Client: The target is the gamma-butyrobetaine hydroxylase-like N-terminal domain-containing protein from Actinomycetota: MSPSASERQPDVTDITIERATMELRLEFDDGLSGTIGLTELRLNCPCATCRAARQAGRAPWPTSNSQQTLELTDASLVGAWGLGITWNDGHATGIYPFASLHDWIRLGRPGFTPDSGLGN

The starting nanobody is: QVQLQESGGGLVQAGGSLRLSCAASGRISFTPVMGWYRQAPGKEREFVATIGLRTRTNYADSVKGRFTISRDNAKNTVYLQMNSLKPEDTAVYYCAATNRLRKSGLYPVSDMDYWGQGTQVTVSS

Co-folded model of the target and the binder:
């Protein structure tokens, strides 16, 4: 099934990791910009394991009782469409679609549309 | 803060090789992009090469095929293998890092947040 032929998906231009505020800053080519908290990103990781946890009513993070400040330890662009993140708890399976991050900033909350690529 | 320490510079004859190293340390353990820049006497600092943690390398045209950037994530260290060196490669070489991911993959001097002190490379004819 093809998307609507008339819609252009906004593309990311810059992603900045703001360590002092624990946020990602995202800028898009349609002029939208904003920040998403690292904790919110981790809790809403779109991978299958984290989606299953949320569906079962469990938070996907923290994964242990130890005191652990969440840290992003790696970030990379995946193809033309997504952001991959590795966390200091060893979790690295989440790839966040740019369209979903755009919706997140525009709506002020994680996208919960079917087939968005971010878990509900 | 990230602290960057270069090593491996020196004097070499034209056609020779050098390997530069840059170790990153400090509070922040994360620098998604690292790179090498150089400044020849009387010139502005210029891009040489960059590498991401899991993504591709980029090189200045003047060094493609001769220089190779690589990264050892376990040691948080980036390397620049410089082969077939020319007198025009003579410069102070700086390691740099940024917490910024650009879709273009291009990182001019102004985009880099952290800098080392530099290491001198001198290529004699």
């Amino acid at each position: 099934m093809s998307p609507s032929a008339s819609e252009r998906q906004p593309d990311v231009t810059d992603i900045t990791i703001e360590r002092a505020t624990m946020e990602l800053r995202l800028e898009f080519d349609d002029g939208l910009s904003g920040t998403i908290g690292l904790t919110e990103l981790r809790l809403n990781c779109p991978c299958a394991t984290c989606r299953a946890a949320r569906q079962a009513g469990r938070a996907p993070w923290p994964t242990s009782n130890s005191q652990q400040t969440l840290e992003l330890t790696d970030a990379s662009l995946v193809g033309a469409w997504g952001l991959g993140i590795t966390w200091n708890d060893g979790h690295a399976t989440g790839i966040y679609p740019f369209a979903s991050l755009h919706d997140w900033i525009r709506l002020g909350r994680p996208g919960f549309t079917p087939d968005s690529g971010l878990g509900n | 803060q990230v602290q960057l320490q270069e090593s491996g510079g020196g004097l070499v004859q034209a056609g020779g090789s050098l390997r530069l190293s840059c170790a990153a340390s400090g509070r922040i353990s994360f620098t998604p992009v690292m790179g090498w820049y150089r400044q020849a006497p009387g010139k502005e600092r210029e891009f040489v090469a960059t590498i991401g943690l899991r993504t591709r390398t980029n090189y200045a045209d003047s060094v493609k095929g001769r220089f190779t950037i690589s990264r050892d994530n376990a040691k948080n260290t980036v390397y620049l293998q410089m082969n077939s060196l020319k007198p025009e490669d003579t410069a102070v070489y700086y390691c740099a890092a940024t917490n910024r991911l650009r879709k273009s993959g291009l990182y001019p001097v102004s985009d880099m947040d952290y800098w080392g002190q530099g290491t001198q490379v001198t290529v004699s004819s």

Consultant: The structures and binding outcomes here are all computed predictions, with no experimental measurements behind them.

Client: What happens with the nanobody swaps Ile28Leu, Ser29Ala, Arg54Thr and Arg100Tyr?

Consultant: A large predicted loss, so the starting design stays. Arg54 in CDR2 originally forms a salt bridge with target Asp74 and a hydrogen bond with target Thr86, while the other three contribute little contact. That makes Arg54Thr a suspect, but the variant cannot be placed reliably.

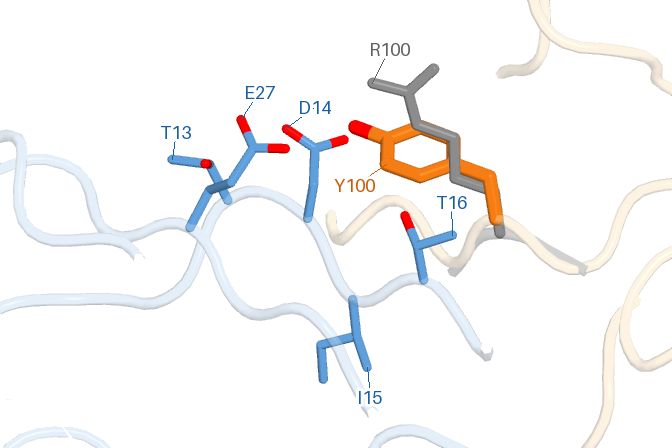
Arg100Tyr, laid onto the earlier pose, with the old side chain gray, the new one orange, and target residues including Asp14, Ile15 and Thr16 blue. The close-ups each come from a single predicted structure, whose polar contacts are dashed; some don't hold up in repeat predictions, and the text doesn't count them.

Client: And Phe30Asn alone?

Consultant: It is predicted to bind more tightly and becomes the best design so far. This CDR1 position trades packing against target Ile17 for a backbone hydrogen bond to target Arg19, which also gains a bond from binder Asn99. The swap may help the loop settle against the target.

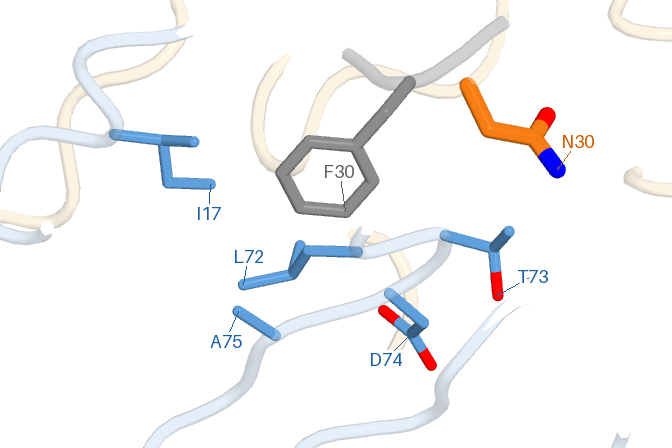
Phe30Asn beside target Ile17, Leu72, Thr73, Asp74 and Ala75.

Client: Building on that, what about Ile28Glu, Asn30Gln and Leu101Met?

Consultant: Predicted binding is about level, and the swaps are not kept. Gln30 preserves the backbone bond, and Met101 in CDR3 extends its packing to target Leu77. However, position 28 loses target Glu71, and binder Asn99 loses its bond to target Arg19, so the changes may cancel.

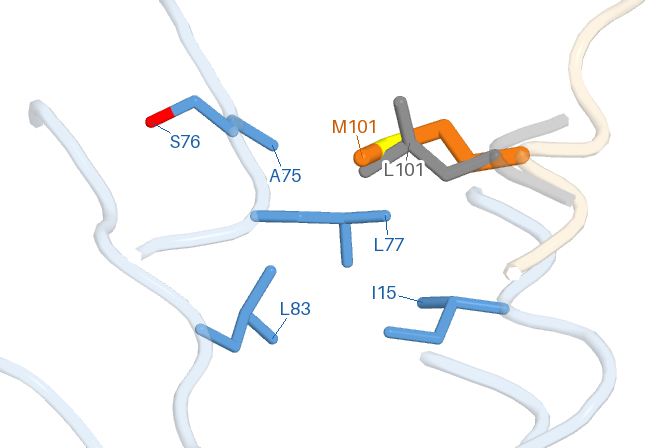
Leu101Met among target Ile15, Ala75, Ser76 and Leu77.

Client: How do Arg27Lys, Arg54Ser and Thr55Asn fare?

Consultant: This variant is predicted to bind much more weakly. Short, neutral Ser54 cannot keep the salt bridge to target Asp74 and only grazes target Ser76. Binder positions 27 and 55 have little contact to lose, which again suggests Arg54 matters, though CDR3 contacts shift too.

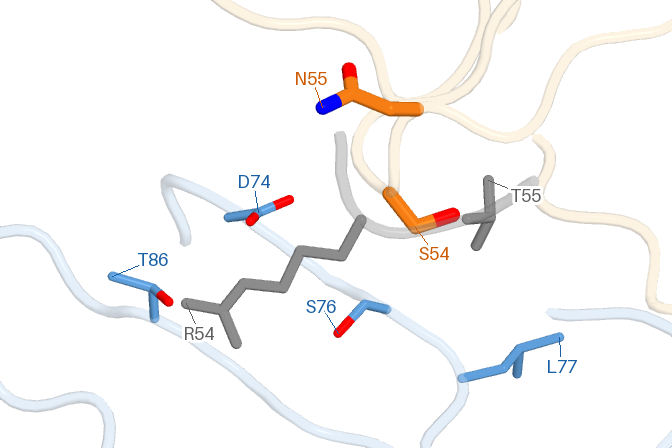
Arg54Ser and Thr55Asn near target Asp74, Ser76, Leu77 and Thr86.

Client: What does Gly52Leu do by itself?

Consultant: It brings a large predicted loss. Gly52 has no stable target contact and the variant has no dependable pose, so contacts cannot explain it. Perhaps CDR2, with its present neighbours, has trouble accommodating a side chain here.

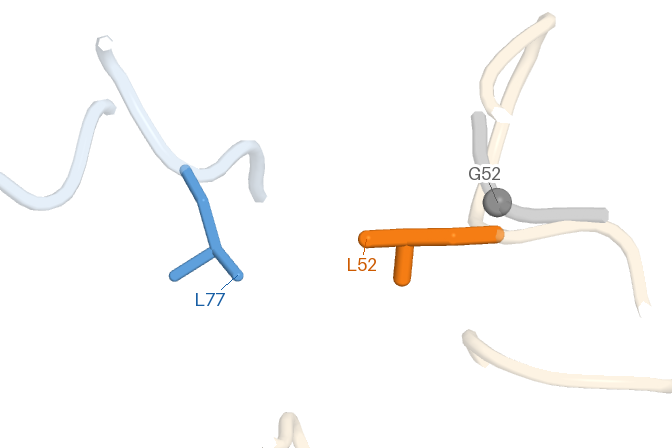
Gly52Leu with target Leu77.

Client: What about Ile28Asp, Pro32Phe and Leu101Ile?

Consultant: Predicted binding falls sharply, with no trustworthy pose. All three original residues provide packing: Ile28 against target Arg19 and Glu71, Pro32 against target Ile17, and Leu101 against target Ala75 and Ser76. This variant cannot separate their effects.

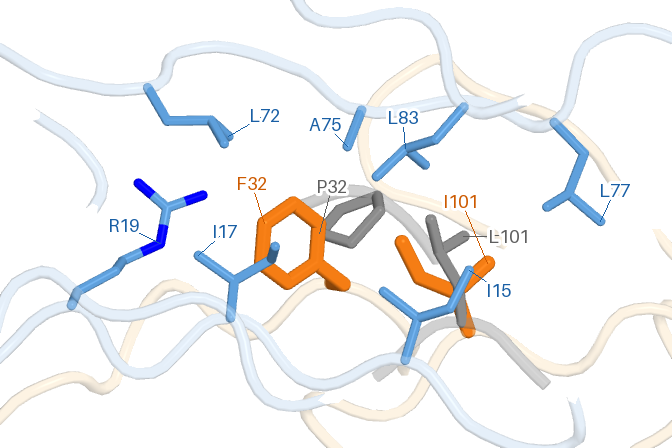
Leu101Ile and Pro32Phe with target Ile15, Ile17, Ala75 and Leu77.

Client: Suppose CDR3 takes Asn99Tyr, Arg100Lys, Leu101Lys and Arg102Tyr?

Consultant: That is a large predicted loss. In the best design so far, Asn99 and Leu101 pair backbone to backbone with target strand residues Ile17 and Ile15, and Arg102 forms a salt bridge with target Asp14. The new arrangement is uncertain, but removing that charge and putting lysine into a hydrophobic contact could both hurt.

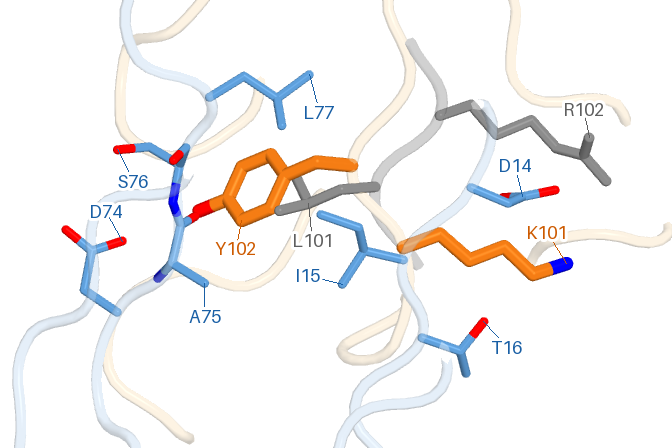
Leu101Lys and Arg102Tyr, laid onto the earlier pose, near target Asp14, Ile15 and Ala75.

Client: And Arg56Asn?

Consultant: The prediction is essentially unchanged, and Arg56 stays. Neither side chain steadily contacts the target in this design, which probably explains the indifference.

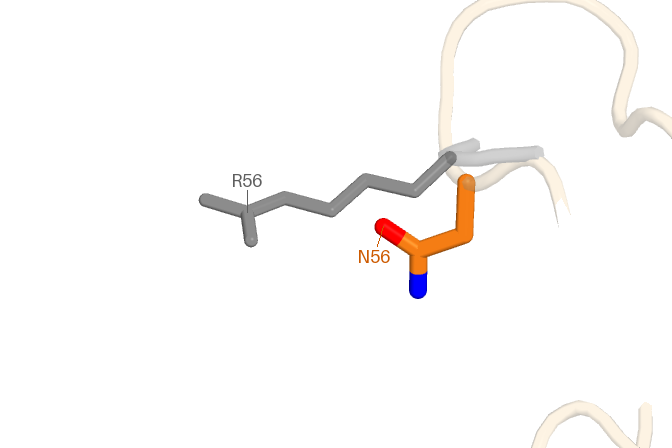
Arg56Asn, with no target residue near enough to draw.

Client: How about Arg54Leu, Thr55Asn, Arg100His and Leu101Ile?

Consultant: Much weaker binding is predicted. His100 adds hydrogen bonds to target Asp14 and Thr16, and Ile101 rests against target Ile15, Ala75 and Leu77. Leu54 still meets target Ser76 but cannot pair with target Asp74. Losing arginine's polar contacts at 54 may outweigh the additions.

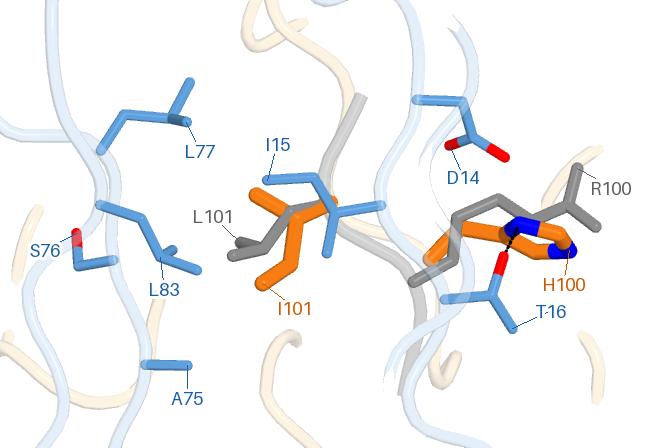
Leu101Ile and Arg100His with target Asp14, Ile15, Thr16 and Leu77.

Client: What comes of Ile28Asp, Asn30Gly and Pro32Phe?

Consultant: A steep predicted loss, without a reliable pose. The original CDR1 residues touch target Ile17, Arg19 and Glu71. Adding glycine while removing proline could loosen the loop, and Asp28 might be repelled by target Glu71, although glutamate there is tolerated in an earlier variant.

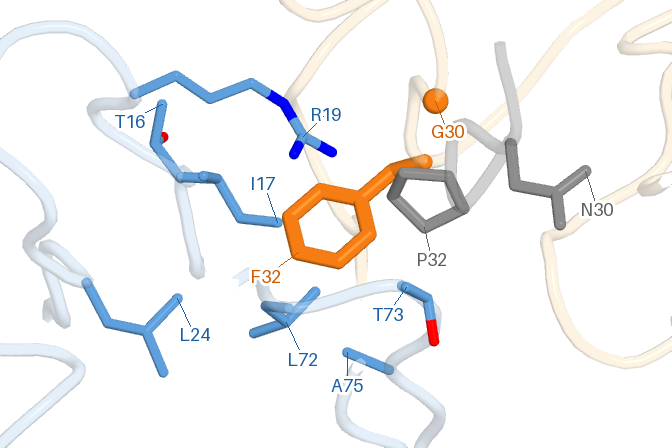
Pro32Phe and Asn30Gly near target Ile17, Arg19 and Leu72.

Client: What does Leu101Ile do alone?

Consultant: It leaves predicted binding about the same, so it is not adopted here. The backbone bond to target Ile15 and packing against target Ala75 persist, while contact moves from target Ser76 to Leu77. By itself, then, it does not account for the earlier losses.

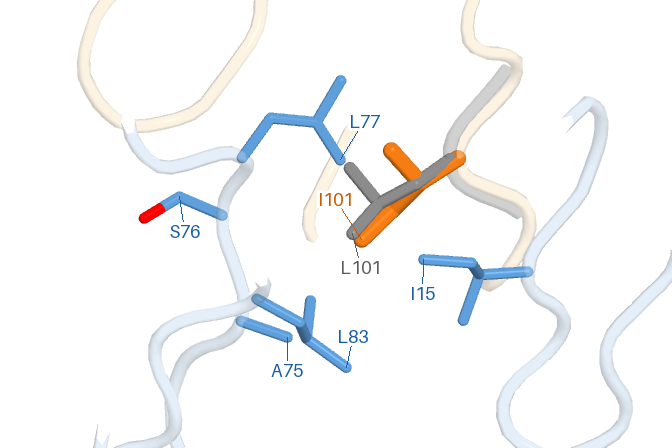
Leu101Ile among target Ile15, Ala75, Ser76 and Leu77.

Client: And Leu53Gly, Leu101Ile and Arg102Lys together?

Consultant: A large predicted gain makes this the best design so far. Gly53 gives up leucine's packing against target Asp74, Ile101 reaches target Leu77, and Lys102 keeps the salt bridge with target Asp14. These contacts do not explain so large a gain. Less bulk at 53 may let CDR2 sit better, but that swap is not isolated.

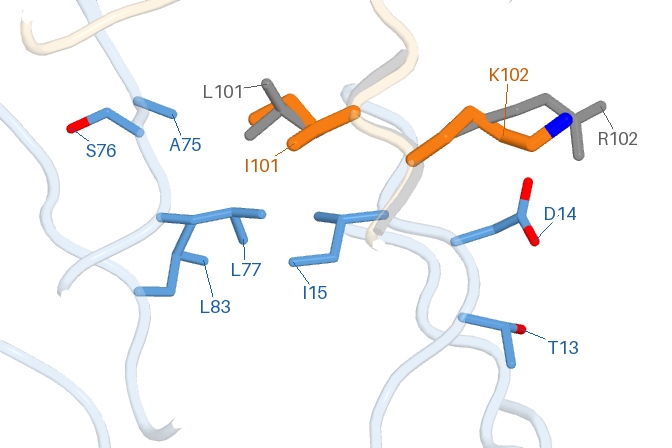
Leu101Ile and Arg102Lys with target Asp14, Ile15, Ala75 and Leu77.

Client: From there, what about Arg54Lys, Arg100Phe and Ile101His?

Consultant: The variant is predicted to bind far more weakly, and its placement is unclear. Beforehand, Arg54 hydrogen-bonds to target Ser76 and lies against target Val78, while Arg100 makes little contact. Lysine may not reproduce Arg54's geometry, and polar His101 may suit target Ala75 and Leu77 poorly.

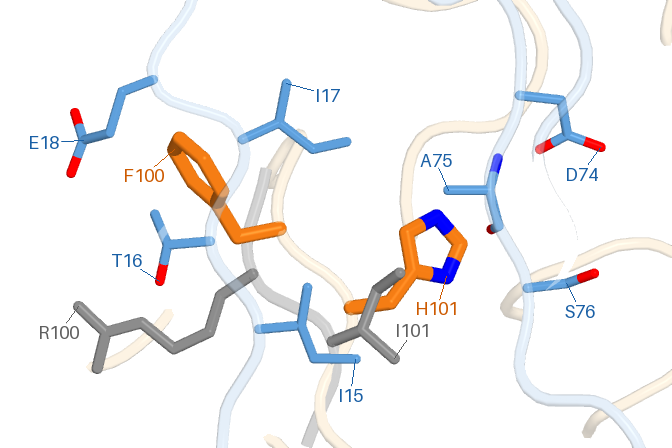
Ile101His and Arg100Phe, laid onto the earlier pose, near target Ile15, Thr16 and Ala75.

Client: How do Asn30Tyr, Pro32Phe, Gly53Leu and Lys103Arg compare?

Consultant: They give a large predicted loss. Tyr30 loses the backbone bond to target Arg19, position 32 shifts from target Ile17 to Ala75, and Leu53 only brushes target Thr73. Arg103 retains the salt bridge with target Asp11 but loses backbone pairing with target Thr13. Both CDR1 and CDR3 appear displaced.

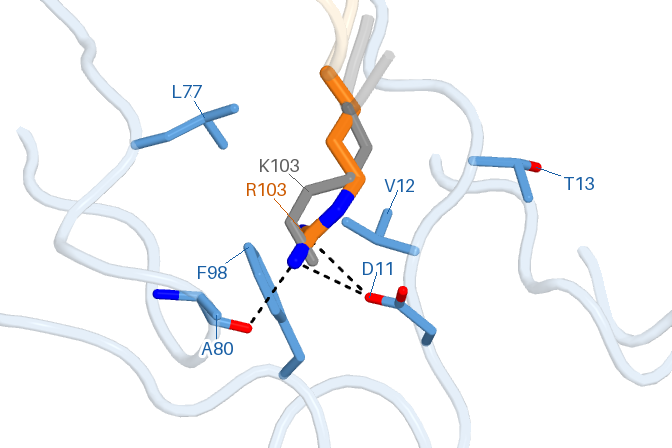
Lys103Arg beside target Asp11, Val12, Thr13 and Ala80.

Client: And just Asn30Tyr, Gly53Leu and Lys103Arg?

Consultant: Still a predicted loss, though smaller, which suggests Pro32 is worth keeping. The backbone bonds to target Arg19 and Thr13 survive, and Tyr30 lies along target Leu72, Thr73 and Asp74. However, Leu53 has no lasting contact, Arg103 lacks lysine's packing against target Ala80 and Phe98, and binder Lys102 loses its salt bridge.

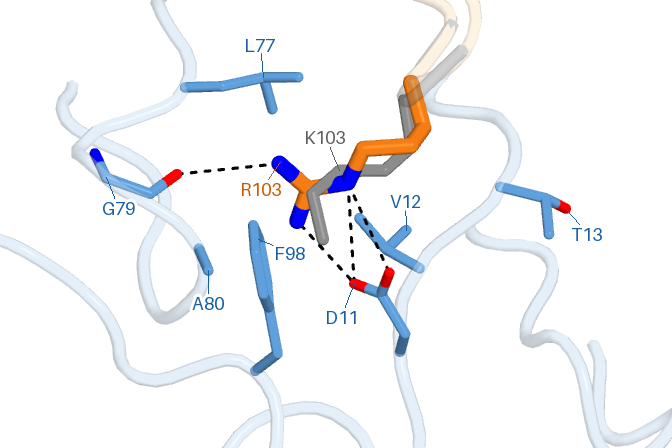
Lys103Arg with target Asp11, Thr13, Ala80 and Phe98.

Client: How does Ile101Tyr fare on its own?

Consultant: It is predicted to bind much more weakly, so isoleucine stays. Ile101 pairs its backbone with target Ile15 and nestles against target Ala75 and Leu77, whereas the tyrosine variant has no convincing placement. Since leucine, methionine and isoleucine are all tolerated here, a bulky, rigid ring probably fits this site poorly.

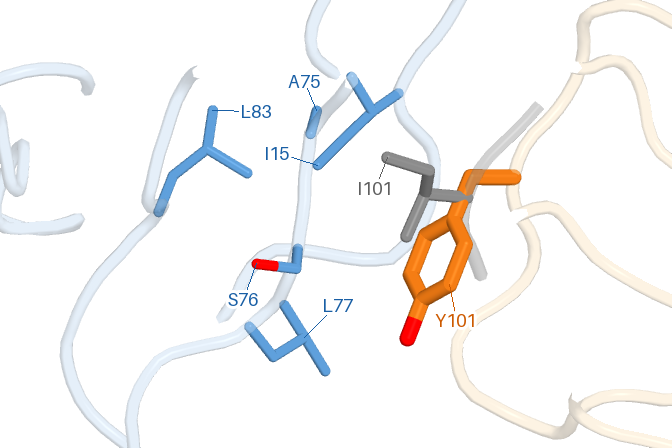
Ile101Tyr with target Ile15, Ala75, Ser76, Leu77 and Leu83.

Client: What about Gly53Lys, Arg56Asp and Lys103Ile?

Consultant: Predicted binding is much weaker. Lys53 gains a hydrogen bond to the backbone of target Thr73, but Asp56 loses the contact Arg56 now has with target Leu77. Ile103 touches that leucine while giving up the salt bridge to target Asp11 and backbone pairing with target Thr13, plausibly the main cost.

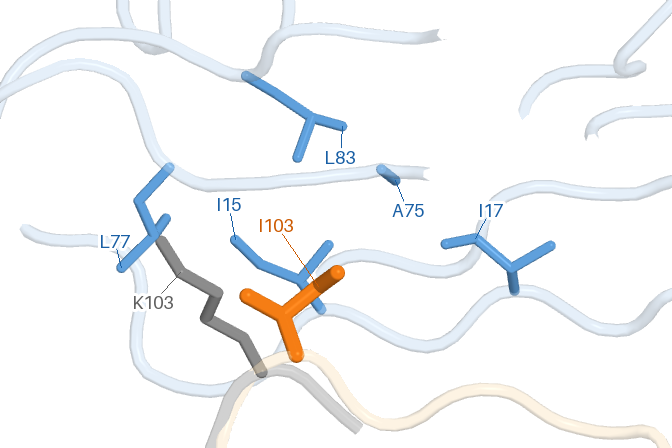
Lys103Ile, with the old binder laid onto the new pose, near target Ile15, Ile17, Ala75 and Leu77.

Client: What happens with Ile28Pro, Asn30Trp, Gly52Leu and Lys102Arg?

Consultant: This variant is predicted to bind more tightly, and all four swaps are kept. Pro28 meets target Arg19. Trp30 retains the backbone bond to that arginine and spreads its broad ring over target Ile17 and Leu72 through Ala75. Leu52 gains contact with target Leu77, Arg102 pairs with target Asp14, and binder Arg54 regains its salt bridge to target Asp74. Gly52Leu is a predicted loss alone in the earlier setting, so neighbouring Gly53 may now make room for it. No single swap can take the credit.

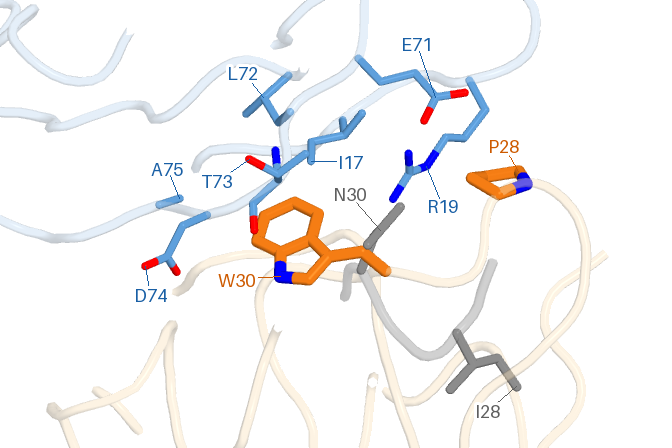
Asn30Trp and Ile28Pro with target Ile17, Arg19 and Glu71 through Ala75.

Client: Which design ranks highest overall?

Consultant: That last variant, a large predicted gain over the start, carries Ile28Pro, Phe30Trp, Gly52Leu, Leu53Gly and Leu101Ile: QVQLQESGGGLVQAGGSLRLSCAASGRPSWTPVMGWYRQAPGKEREFVATILGRTRTNYADSVKGRFTISRDNAKNTVYLQMNSLKPEDTAVYYCAATNRIRKSGLYPVSDMDYWGQGTQVTVSS

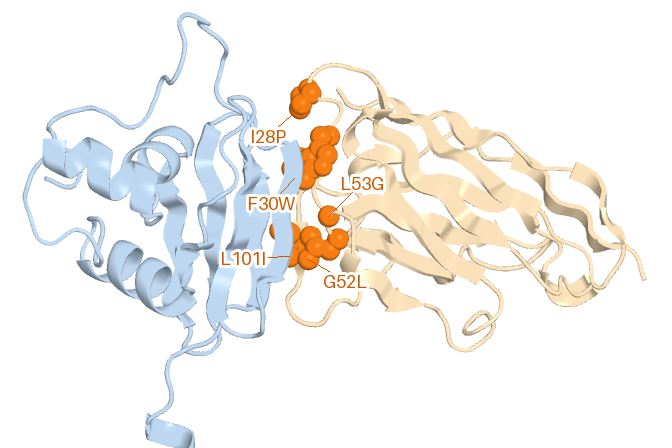
The final complex, with the target pale blue, the binder pale orange, and side chains that differ from the start as orange spheres.

Client: What does this target want from a binder?

Consultant: The predictions favor a CDR3 whose backbone at 99, 101 and 103 pairs with target Ile17, Ile15 and Thr13. Its preferred side chains are asparagine at 99, a nonaromatic hydrophobic residue at 101, a positive charge at 102 for target Asp14, and lysine at 103 for target Asp11.

In CDR1, they favor Pro32 against target Ile17, and Pro28 with a broadly packed Trp30 whose backbone bonds to target Arg19. In CDR2, they favor Arg54 near target Asp74 and Ser76, with Leu52 accompanied by Gly53.

They argue against tyrosine at 101 and against having leucines at 52 and 53 together. Replacing Pro32, Arg54 or Lys103 also consistently accompanies predicted losses, although that evidence comes from combined swaps.